User: A phenylalanine on a helix stands out at this site on an ArsR family transcriptional regulator from Actinomycetes. How does my nanobody meet it?

Target: MTHVADLHTVLAALAEPVRLEMTRRLFVTGEAVGCAALYDTVTKATASHHFKILREAGIVERHALGQGAAYTLRFEEVEAAYPGLLAAVLNAAPTR

Starting nanobody: EVQLVESGGGLVQAGGSLRLSCVASGIIVEKHQMAWYRQPPGNERDWVATILKSVALYADSVKGRFTVSRDNAKNTLYLQMNSLEPEDTATYYCWDTTSKIWGQGTLVTVSS

Backbone model:
Amino acid sequence: MTHVADLHTVLAALAEPVRLEMTRRLFVTGEAVGCAALYDTVTKATASHHFKILREAGIVERHALGQGAAYTLRFEEVEAAYPGLLAAVLNAAPTR
Amino acid sequence: EVQLVESGGGLVQAGGSLRLSCVASGIIVEKHQMAWYRQPPGNERDWVATILKSVALYADSVKGRFTVSRDNAKNTLYLQMNSLEPEDTATYYCWDTTSKIWGQGTLVTVSS
Repeated sequence: MTHVADLHTVLAALAEPVRLEMTRRLFVTGEAVGCAALYDTVTKATASHHFKILREAGIVERHALGQGAAYTLRFEEVEAAYPGLLAAVLNAAPTR
Repeated sequence: EVQLVESGGGLVQAGGSLRLSCVASGIIVEKHQMAWYRQPPGNERDWVATILKSVALYADSVKGRFTVSRDNAKNTLYLQMNSLEPEDTATYYCWDTTSKIWGQGTLVTVSS
């Protein structure tokens, strides 16, 4: 069972623009099938690296879905650990 | 079975305001992740706002002008739209992200 990391680790995971946008998209969509829906400007290998960082920080969770994976935001767990953090960070981020 | 019914659309002059409503049945709006999308004429649906629990998130194009909210007693989601611009002209849709159900849409036309 993965818990939400300490604040430093969570903030570091969210500080990178690609990971911030991935997190924002997961909040908006609720679930993403495959990582391609969550990035536009990076390679698949780079996107997988970013998801690993988010998952290890306890921010996202990966599930098997058919041939690929689905990703969800661990909203309740992050909100419980750091009330108001996601709202402040995600609303401050430009959506381009 | 889940139904979402939007209302409150219409014609408004630039700078004006409208409040859209989305009345839900078959779900409890308070417990679901709810959203507004809009489809401008001839274009794809664009995300507008999402609300889950006490957290609301907005597209950059509407931040500061639009507010999503809900009335749990009426099982209703709202979109308050202020300072409307012609670019806000679209069919607005209520979306239940949790159950993946769309409403029928309500047309908003903003004239210059």

Model: All structures and outcomes here are computed predictions, not measurements. With each chain numbered sequentially, that residue is target Phe27. The binder's CDR2 residues Thr50, Leu52, Val55 and Leu57 gather around it, while binder Lys53 pairs with target Glu76.

User: Weaker or stronger: the binder with p.Val55Ile + p.Thr97Asp?

Model: Much weaker, the prediction says. Binder Val55 rests against target Phe27, Phe75 and Ala87, while Thr97 in CDR3 grazes target Val28 to Gly30. The variant cannot be placed reliably, and neither change can be blamed alone.

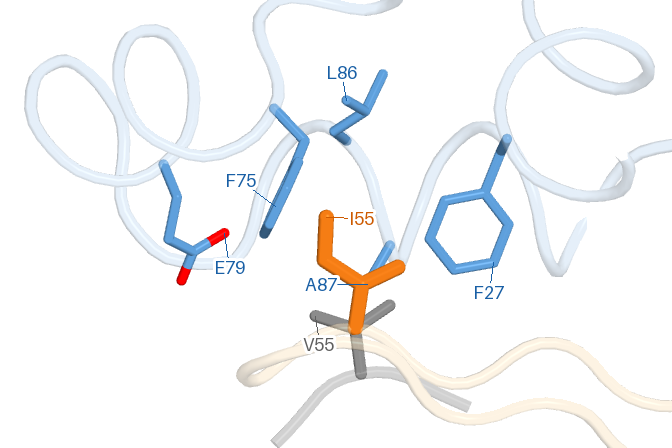
Binder p.Val55Ile near target Phe27, Phe75 and Ala87, with the old side chain gray, the new orange and target residues blue. Here and below, any dashes link polar atoms that lie close in one sampled model; some don't hold up in repeat predictions, and the text doesn't count them.

User: How does p.Leu52Glu + p.Tyr58Trp change affinity?

Model: It probably lowers it, with no dependable pose predicted. Binder Leu52 lies against target Phe27 and Phe75, whereas binder Tyr58 only brushes target Asn91. A carboxylate may suit those rings poorly, though the tryptophan could also contribute.

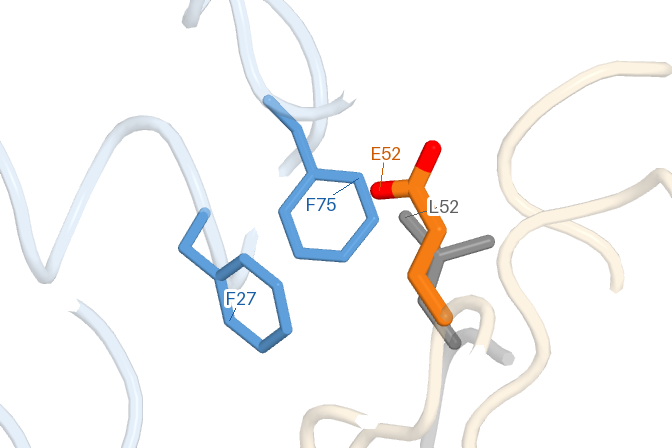
Binder p.Leu52Glu beside target Phe27 and Phe75.

User: Claim: p.Thr50Leu + p.Ala56Asn beats the incumbent, still the starting design. Agree?

Model: Disagree; predicted binding is far worse. Binder Thr50 touches target Phe27, and the binder's Ala56 backbone hydrogen-bonds to target Asn91. The larger replacements might crowd the interface, but their placement is uncertain.

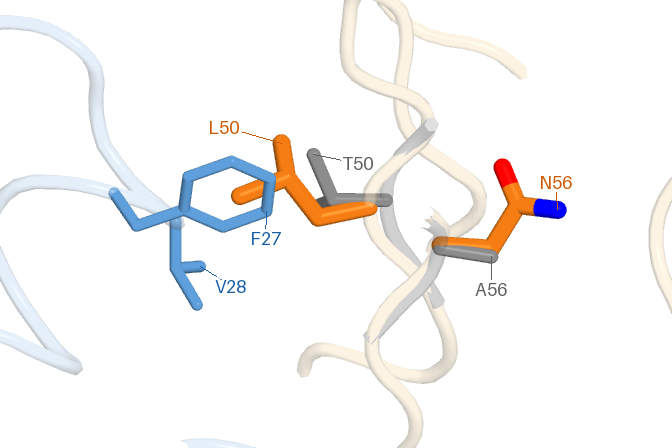
Binder p.Thr50Leu + p.Ala56Asn overlaid on the earlier pose, near target Phe27 and Val28.

User: Suppose I introduce p.Leu52Arg. What happens to binding?

Model: Predicted binding increases, making this the incumbent. Arginine keeps leucine's contacts with target Phe27 and Phe75 and adds a salt bridge to target Glu76. Its long stem apparently suits the rings while its charged tip reaches the acid. Binder Lys100 also gains a salt bridge to target Glu31.

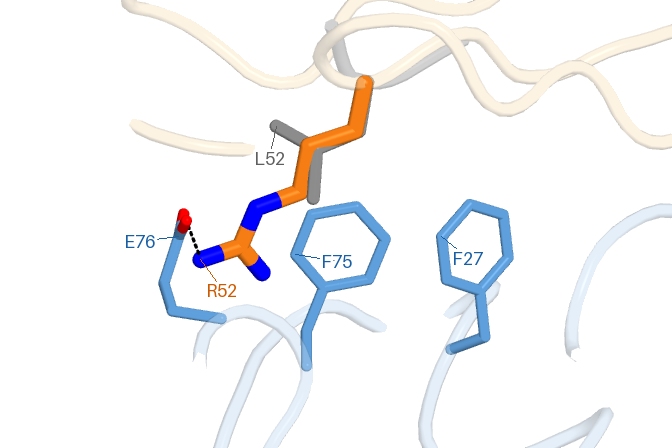
Binder p.Leu52Arg with target Phe27, Phe75 and Glu76.

User: Weaker or stronger with p.Arg52Ile?

Model: Weaker, as modelled. Isoleucine still touches target Phe27 and Phe75 but cannot pair with target Glu76, suggesting that hydrophobic contact supplies only part of arginine's value.

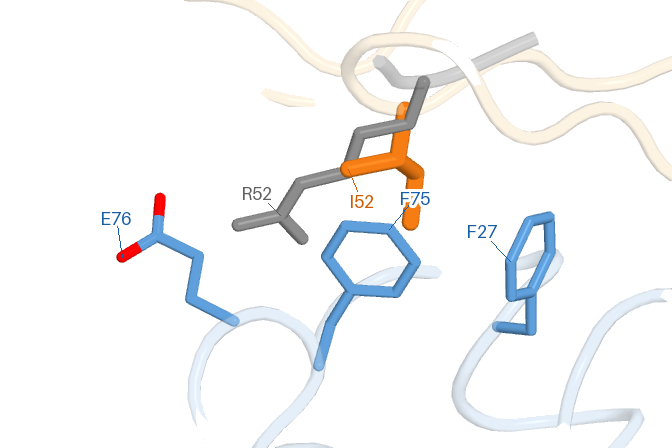
Binder p.Arg52Ile with target Phe27, Phe75 and Glu76.

User: How does p.Thr50Leu + p.Val55Ile affect affinity?

Model: It is expected to lower it sharply. Both original residues touch target Phe27, and no convincing pose emerges once they are enlarged. Each change also features in an earlier losing round, but never alone.

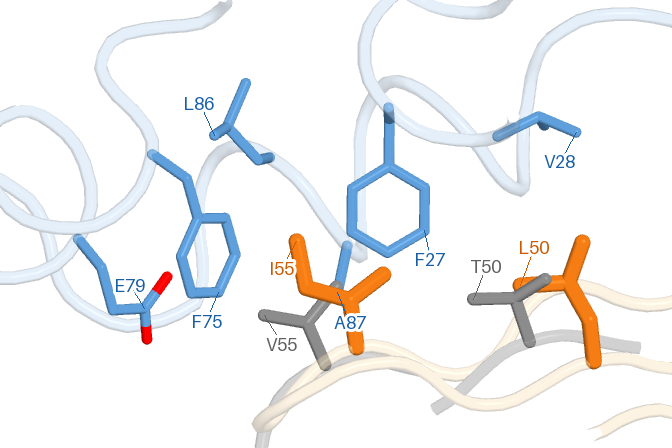
Binder p.Thr50Leu + p.Val55Ile near target Phe27, Val28 and Phe75.

User: Claim: p.Lys53Arg makes a better binder. Agree or disagree?

Model: Disagree; it is predicted to be about equal, so lysine stays. Either positive side chain leans on target Phe75 and forms a salt bridge with target Glu76.

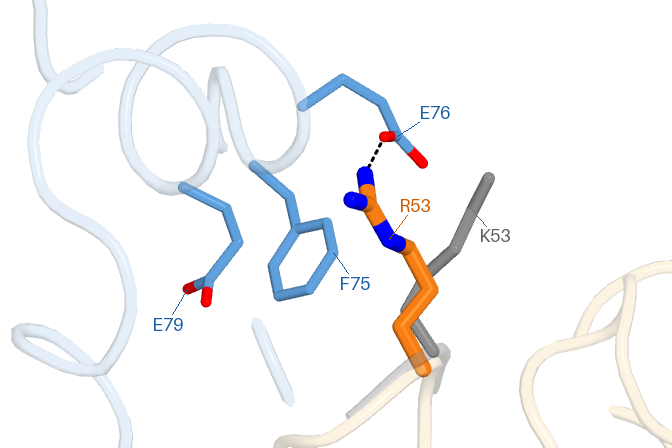
Binder p.Lys53Arg near target Phe75, Glu76 and Glu79.

User: What happens if I introduce p.Lys100Tyr?

Model: Computed binding decreases. This CDR3 position still touches target Glu31, but neutral tyrosine cannot keep the salt bridge. Binder Lys53 also loses its bridge to target Glu76, so the cost may not be purely local.

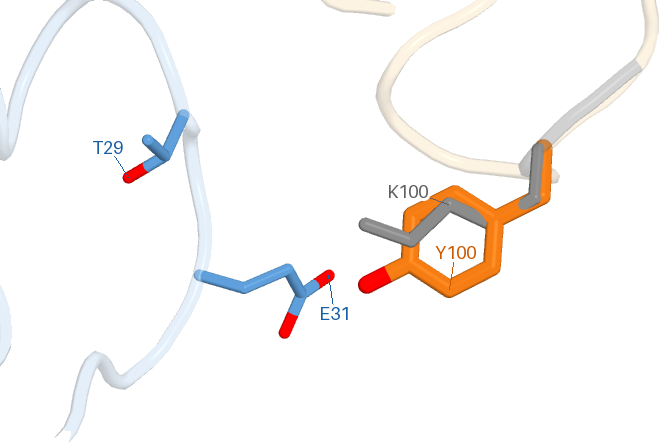
Binder p.Lys100Tyr beside target Thr29 and Glu31.

User: Weaker or stronger: p.Thr50Trp + p.Thr97Val?

Model: Far weaker in the prediction, with no trustworthy placement. Binder Thr97 only skims target Val28 to Gly30, while binder Thr50 sits against target Phe27. Tryptophan may be too bulky there, though this round cannot separate the changes.

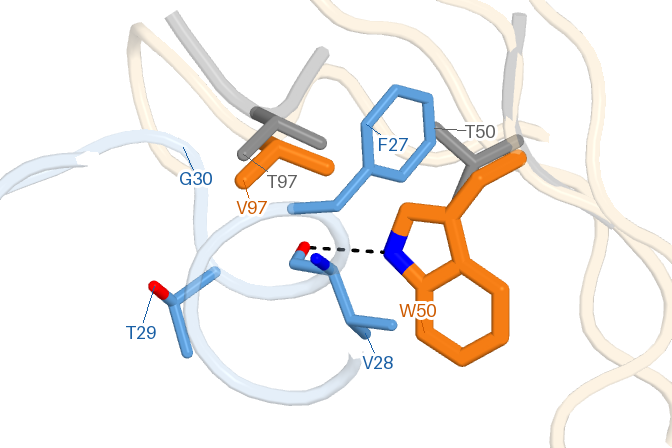
Binder p.Thr50Trp + p.Thr97Val along target Phe27 to Gly30.

User: How does p.Val55Phe change affinity?

Model: Predicted affinity hardly moves, so valine stays. The ring keeps valine's partners and reaches target Leu86 and Leu90, and binder Gln33 gains packing against target Phe27. Losses elsewhere may offset this: binder Lys53 leaves target Phe75, binder Tyr58 loses its backbone hydrogen bond to target Asn91, and binder Lys100 loses its salt bridge.

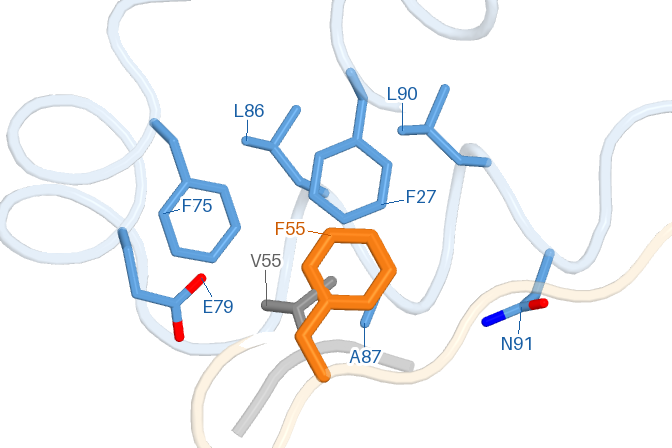
Binder p.Val55Phe among target Phe27, Phe75, Leu86 and Leu90.

User: Claim: p.Arg52Tyr improves on the incumbent. Agree?

Model: Disagree; it is modelled to bind worse. Tyrosine keeps the aromatic contacts but offers target Glu76 a hydrogen bond in place of a salt bridge, plausibly a poorer match. Binder Tyr58 and Lys63 also lose contacts with target Asn91.

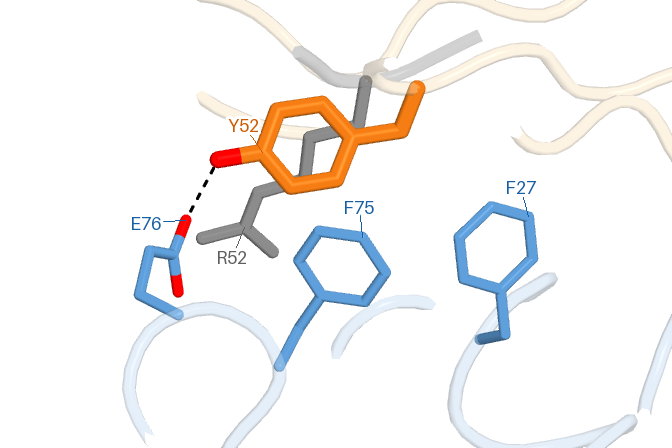
Binder p.Arg52Tyr with target Phe27, Phe75 and Glu76.

User: Say I introduce p.Lys53Gly + p.Val55Arg. What happens?

Model: Predicted binding increases, and both changes carry forward. Binder Gly53 gives up the bridge to target Glu76 and scarcely reaches target Phe75. Binder Arg55 lies along target Phe75, Gly84 and Ala87 and pairs with target Glu79. Binder Arg52 and Lys100 lose their salt bridges, but Arg52 now hydrogen-bonds to the backbone of target Leu26 and Phe27. The gain may come from this whole rearrangement.

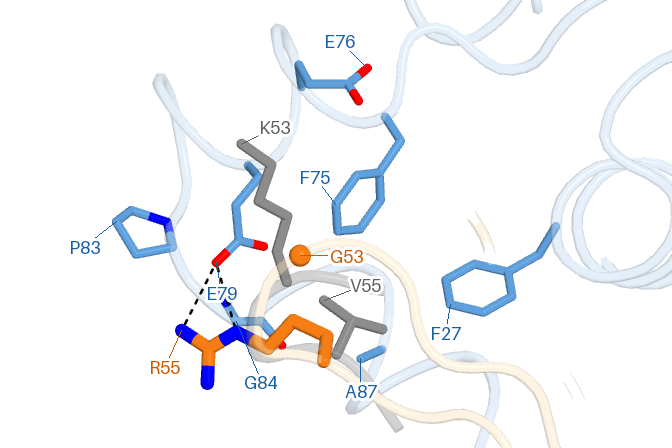
Binder p.Lys53Gly + p.Val55Arg near target Phe75, Glu76 and Glu79.

User: Weaker or stronger with p.Arg52Ser + p.Leu57Pro?

Model: Much weaker, by prediction, and without a settled pose. Serine is probably too short for arginine's hydrogen bonds to the target backbone. Binder Leu57 nestles against target Phe27, Leu90 and Asn91, and proline could disturb both that packing and the binder's backbone.

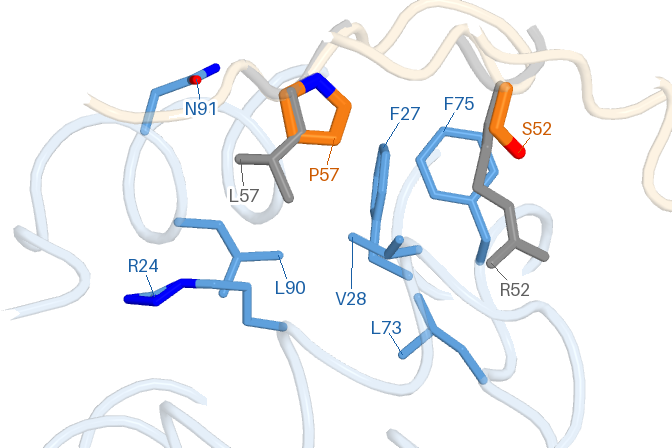
Binder p.Arg52Ser + p.Leu57Pro overlaid on the earlier pose, near target Phe27, Phe75 and Leu90.

User: What does p.Gln33Ile + p.Leu57Ile do to affinity?

Model: It is predicted to raise it, and the pair joins the incumbent. In CDR1, Ile33 trades glutamine's hydrogen bonds to the backbone of target Phe27 and Val28 for contact with target Gly30. Binder Ile57 keeps leucine's partners and adds target Ala87. Better nonpolar fit at either position could explain the gain.

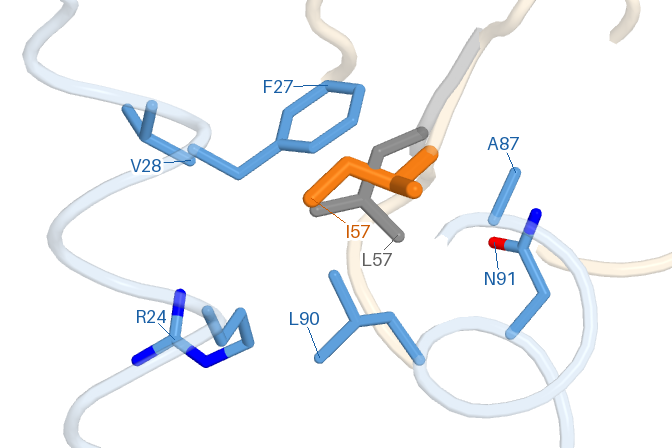
Binder p.Leu57Ile among target Phe27, Ala87, Leu90 and Asn91.

User: Claim: p.Ile57Phe binds better than the incumbent. Agree?

Model: Disagree; computed binding is far worse. Isoleucine fits against target Phe27, Ala87, Leu90 and Asn91, whereas the variant finds no reliable position. That space likely cannot take a rigid ring.

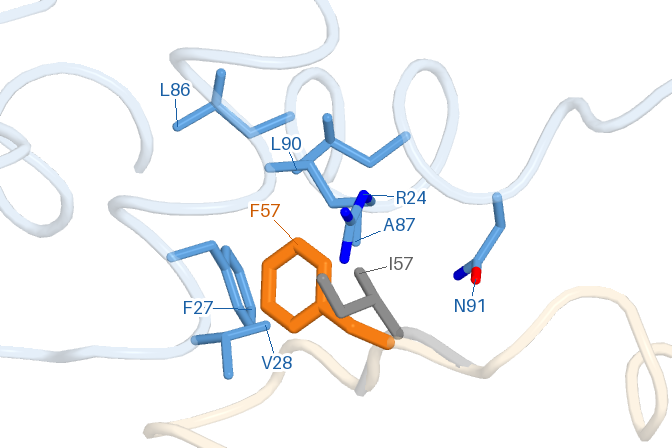
Binder p.Ile57Phe overlaid on the earlier pose, near target Phe27, Ala87 and Leu90.

User: If I introduce p.Arg55Ser + p.Tyr58Arg, what happens?

Model: Modelled binding decreases. Binder Ser55 touches target Phe27 and Phe75, but loses target Gly84 and Ala87 and only hydrogen-bonds to target Glu79. Binder position 58 keeps its backbone bond to target Asn91, so losing arginine's reach and charge at 55 is the likelier, though unproven, cause.

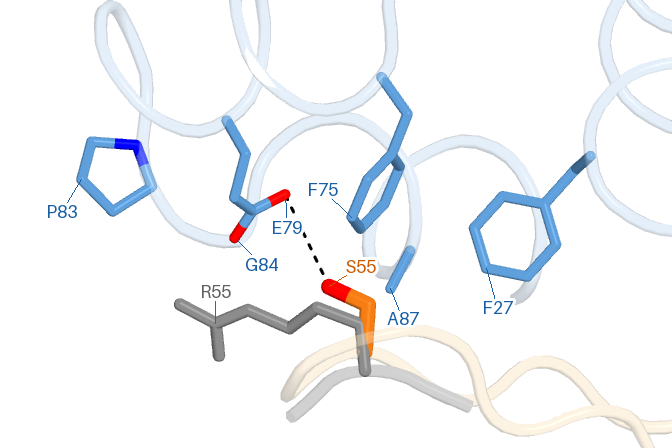
Binder p.Arg55Ser near target Phe27, Phe75 and Glu79.

User: Weaker or stronger: p.Thr50Tyr + p.Thr97Trp?

Model: Far weaker, as predicted. Binder Thr50 meets target Phe27, and binder Thr97 now rests on target Thr29. Aromatic replacements may push the proteins apart, but there is no credible pose to confirm it.

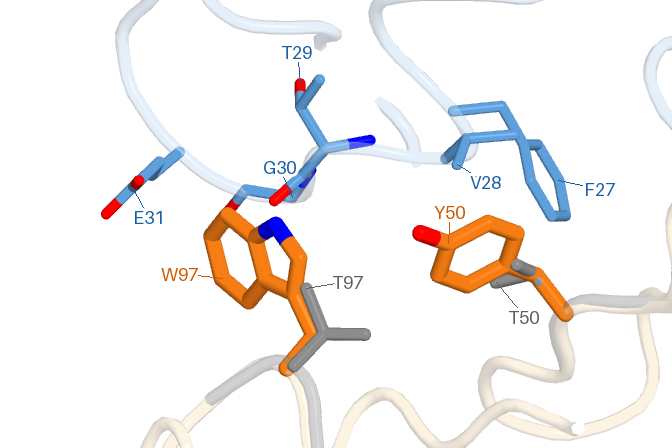
Binder p.Thr50Tyr + p.Thr97Trp overlaid on the earlier pose, along target Phe27 to Glu31.

User: How does p.Arg52His + p.Ile57Pro change affinity?

Model: Expected affinity drops steeply. Both original residues touch target Phe27, and the variant's placement is unresolved. Histidine lacks arginine's reach and proline constrains the backbone; either could be responsible.

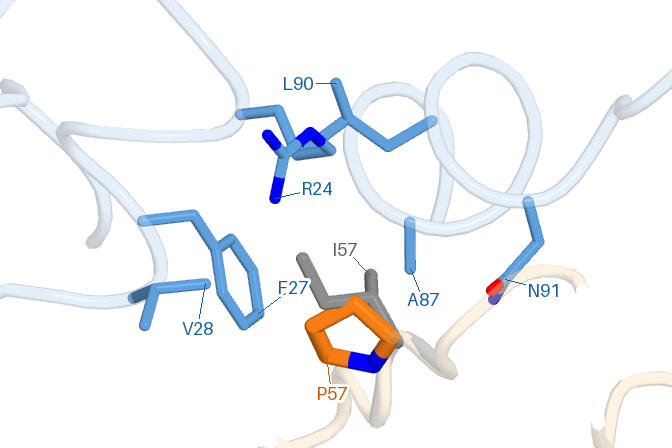
Binder p.Ile57Pro overlaid on the earlier pose, near target Phe27, Leu90 and Asn91.

User: Which design comes out best?

Model: The one carrying p.Gln33Ile + p.Leu52Arg + p.Lys53Gly + p.Val55Arg + p.Leu57Ile. It is predicted to bind far better than the start, with a confidently modelled interface.

Final nanobody: EVQLVESGGGLVQAGGSLRLSCVASGIIVEKHIMAWYRQPPGNERDWVATIRGSRAIYADSVKGRFTVSRDNAKNTLYLQMNSLEPEDTATYYCWDTTSKIWGQGTLVTVSS

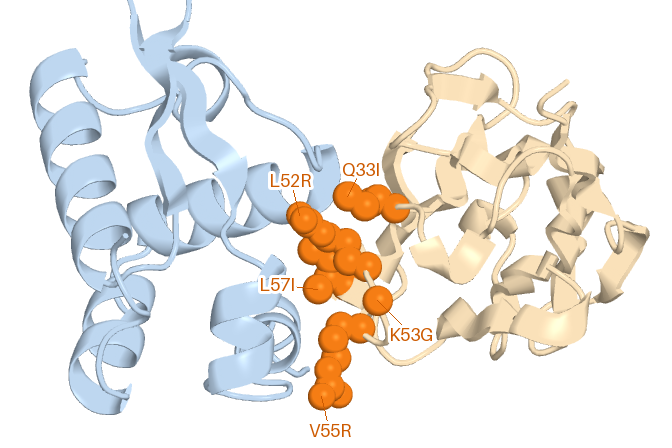
The final complex, with the target pale blue, the binder pale orange and side chains that differ from the start as orange spheres.

User: What does this target want from a binder?

Model: The predictions favor a CDR2 that packs around target Phe27 and Phe75 while reaching nearby polar groups. At binder position 52, arginine beats leucine, isoleucine and tyrosine, and in the final design it both covers the rings and bonds to the target backbone. Binder Arg55, introduced with Gly53, supplies a long, positive partner for target Glu79. Binder position 57 suits a branched aliphatic side chain, with isoleucine favored alongside Ile33. Around this core, the predictions favor keeping binder Lys100 opposite target Glu31, while the backbone at binder positions 56 and 58 holds target Asn91.

They disfavor phenylalanine at binder position 57. Proline there, larger residues at 50 and replacements for Thr97 also look risky, though that evidence comes only from paired changes.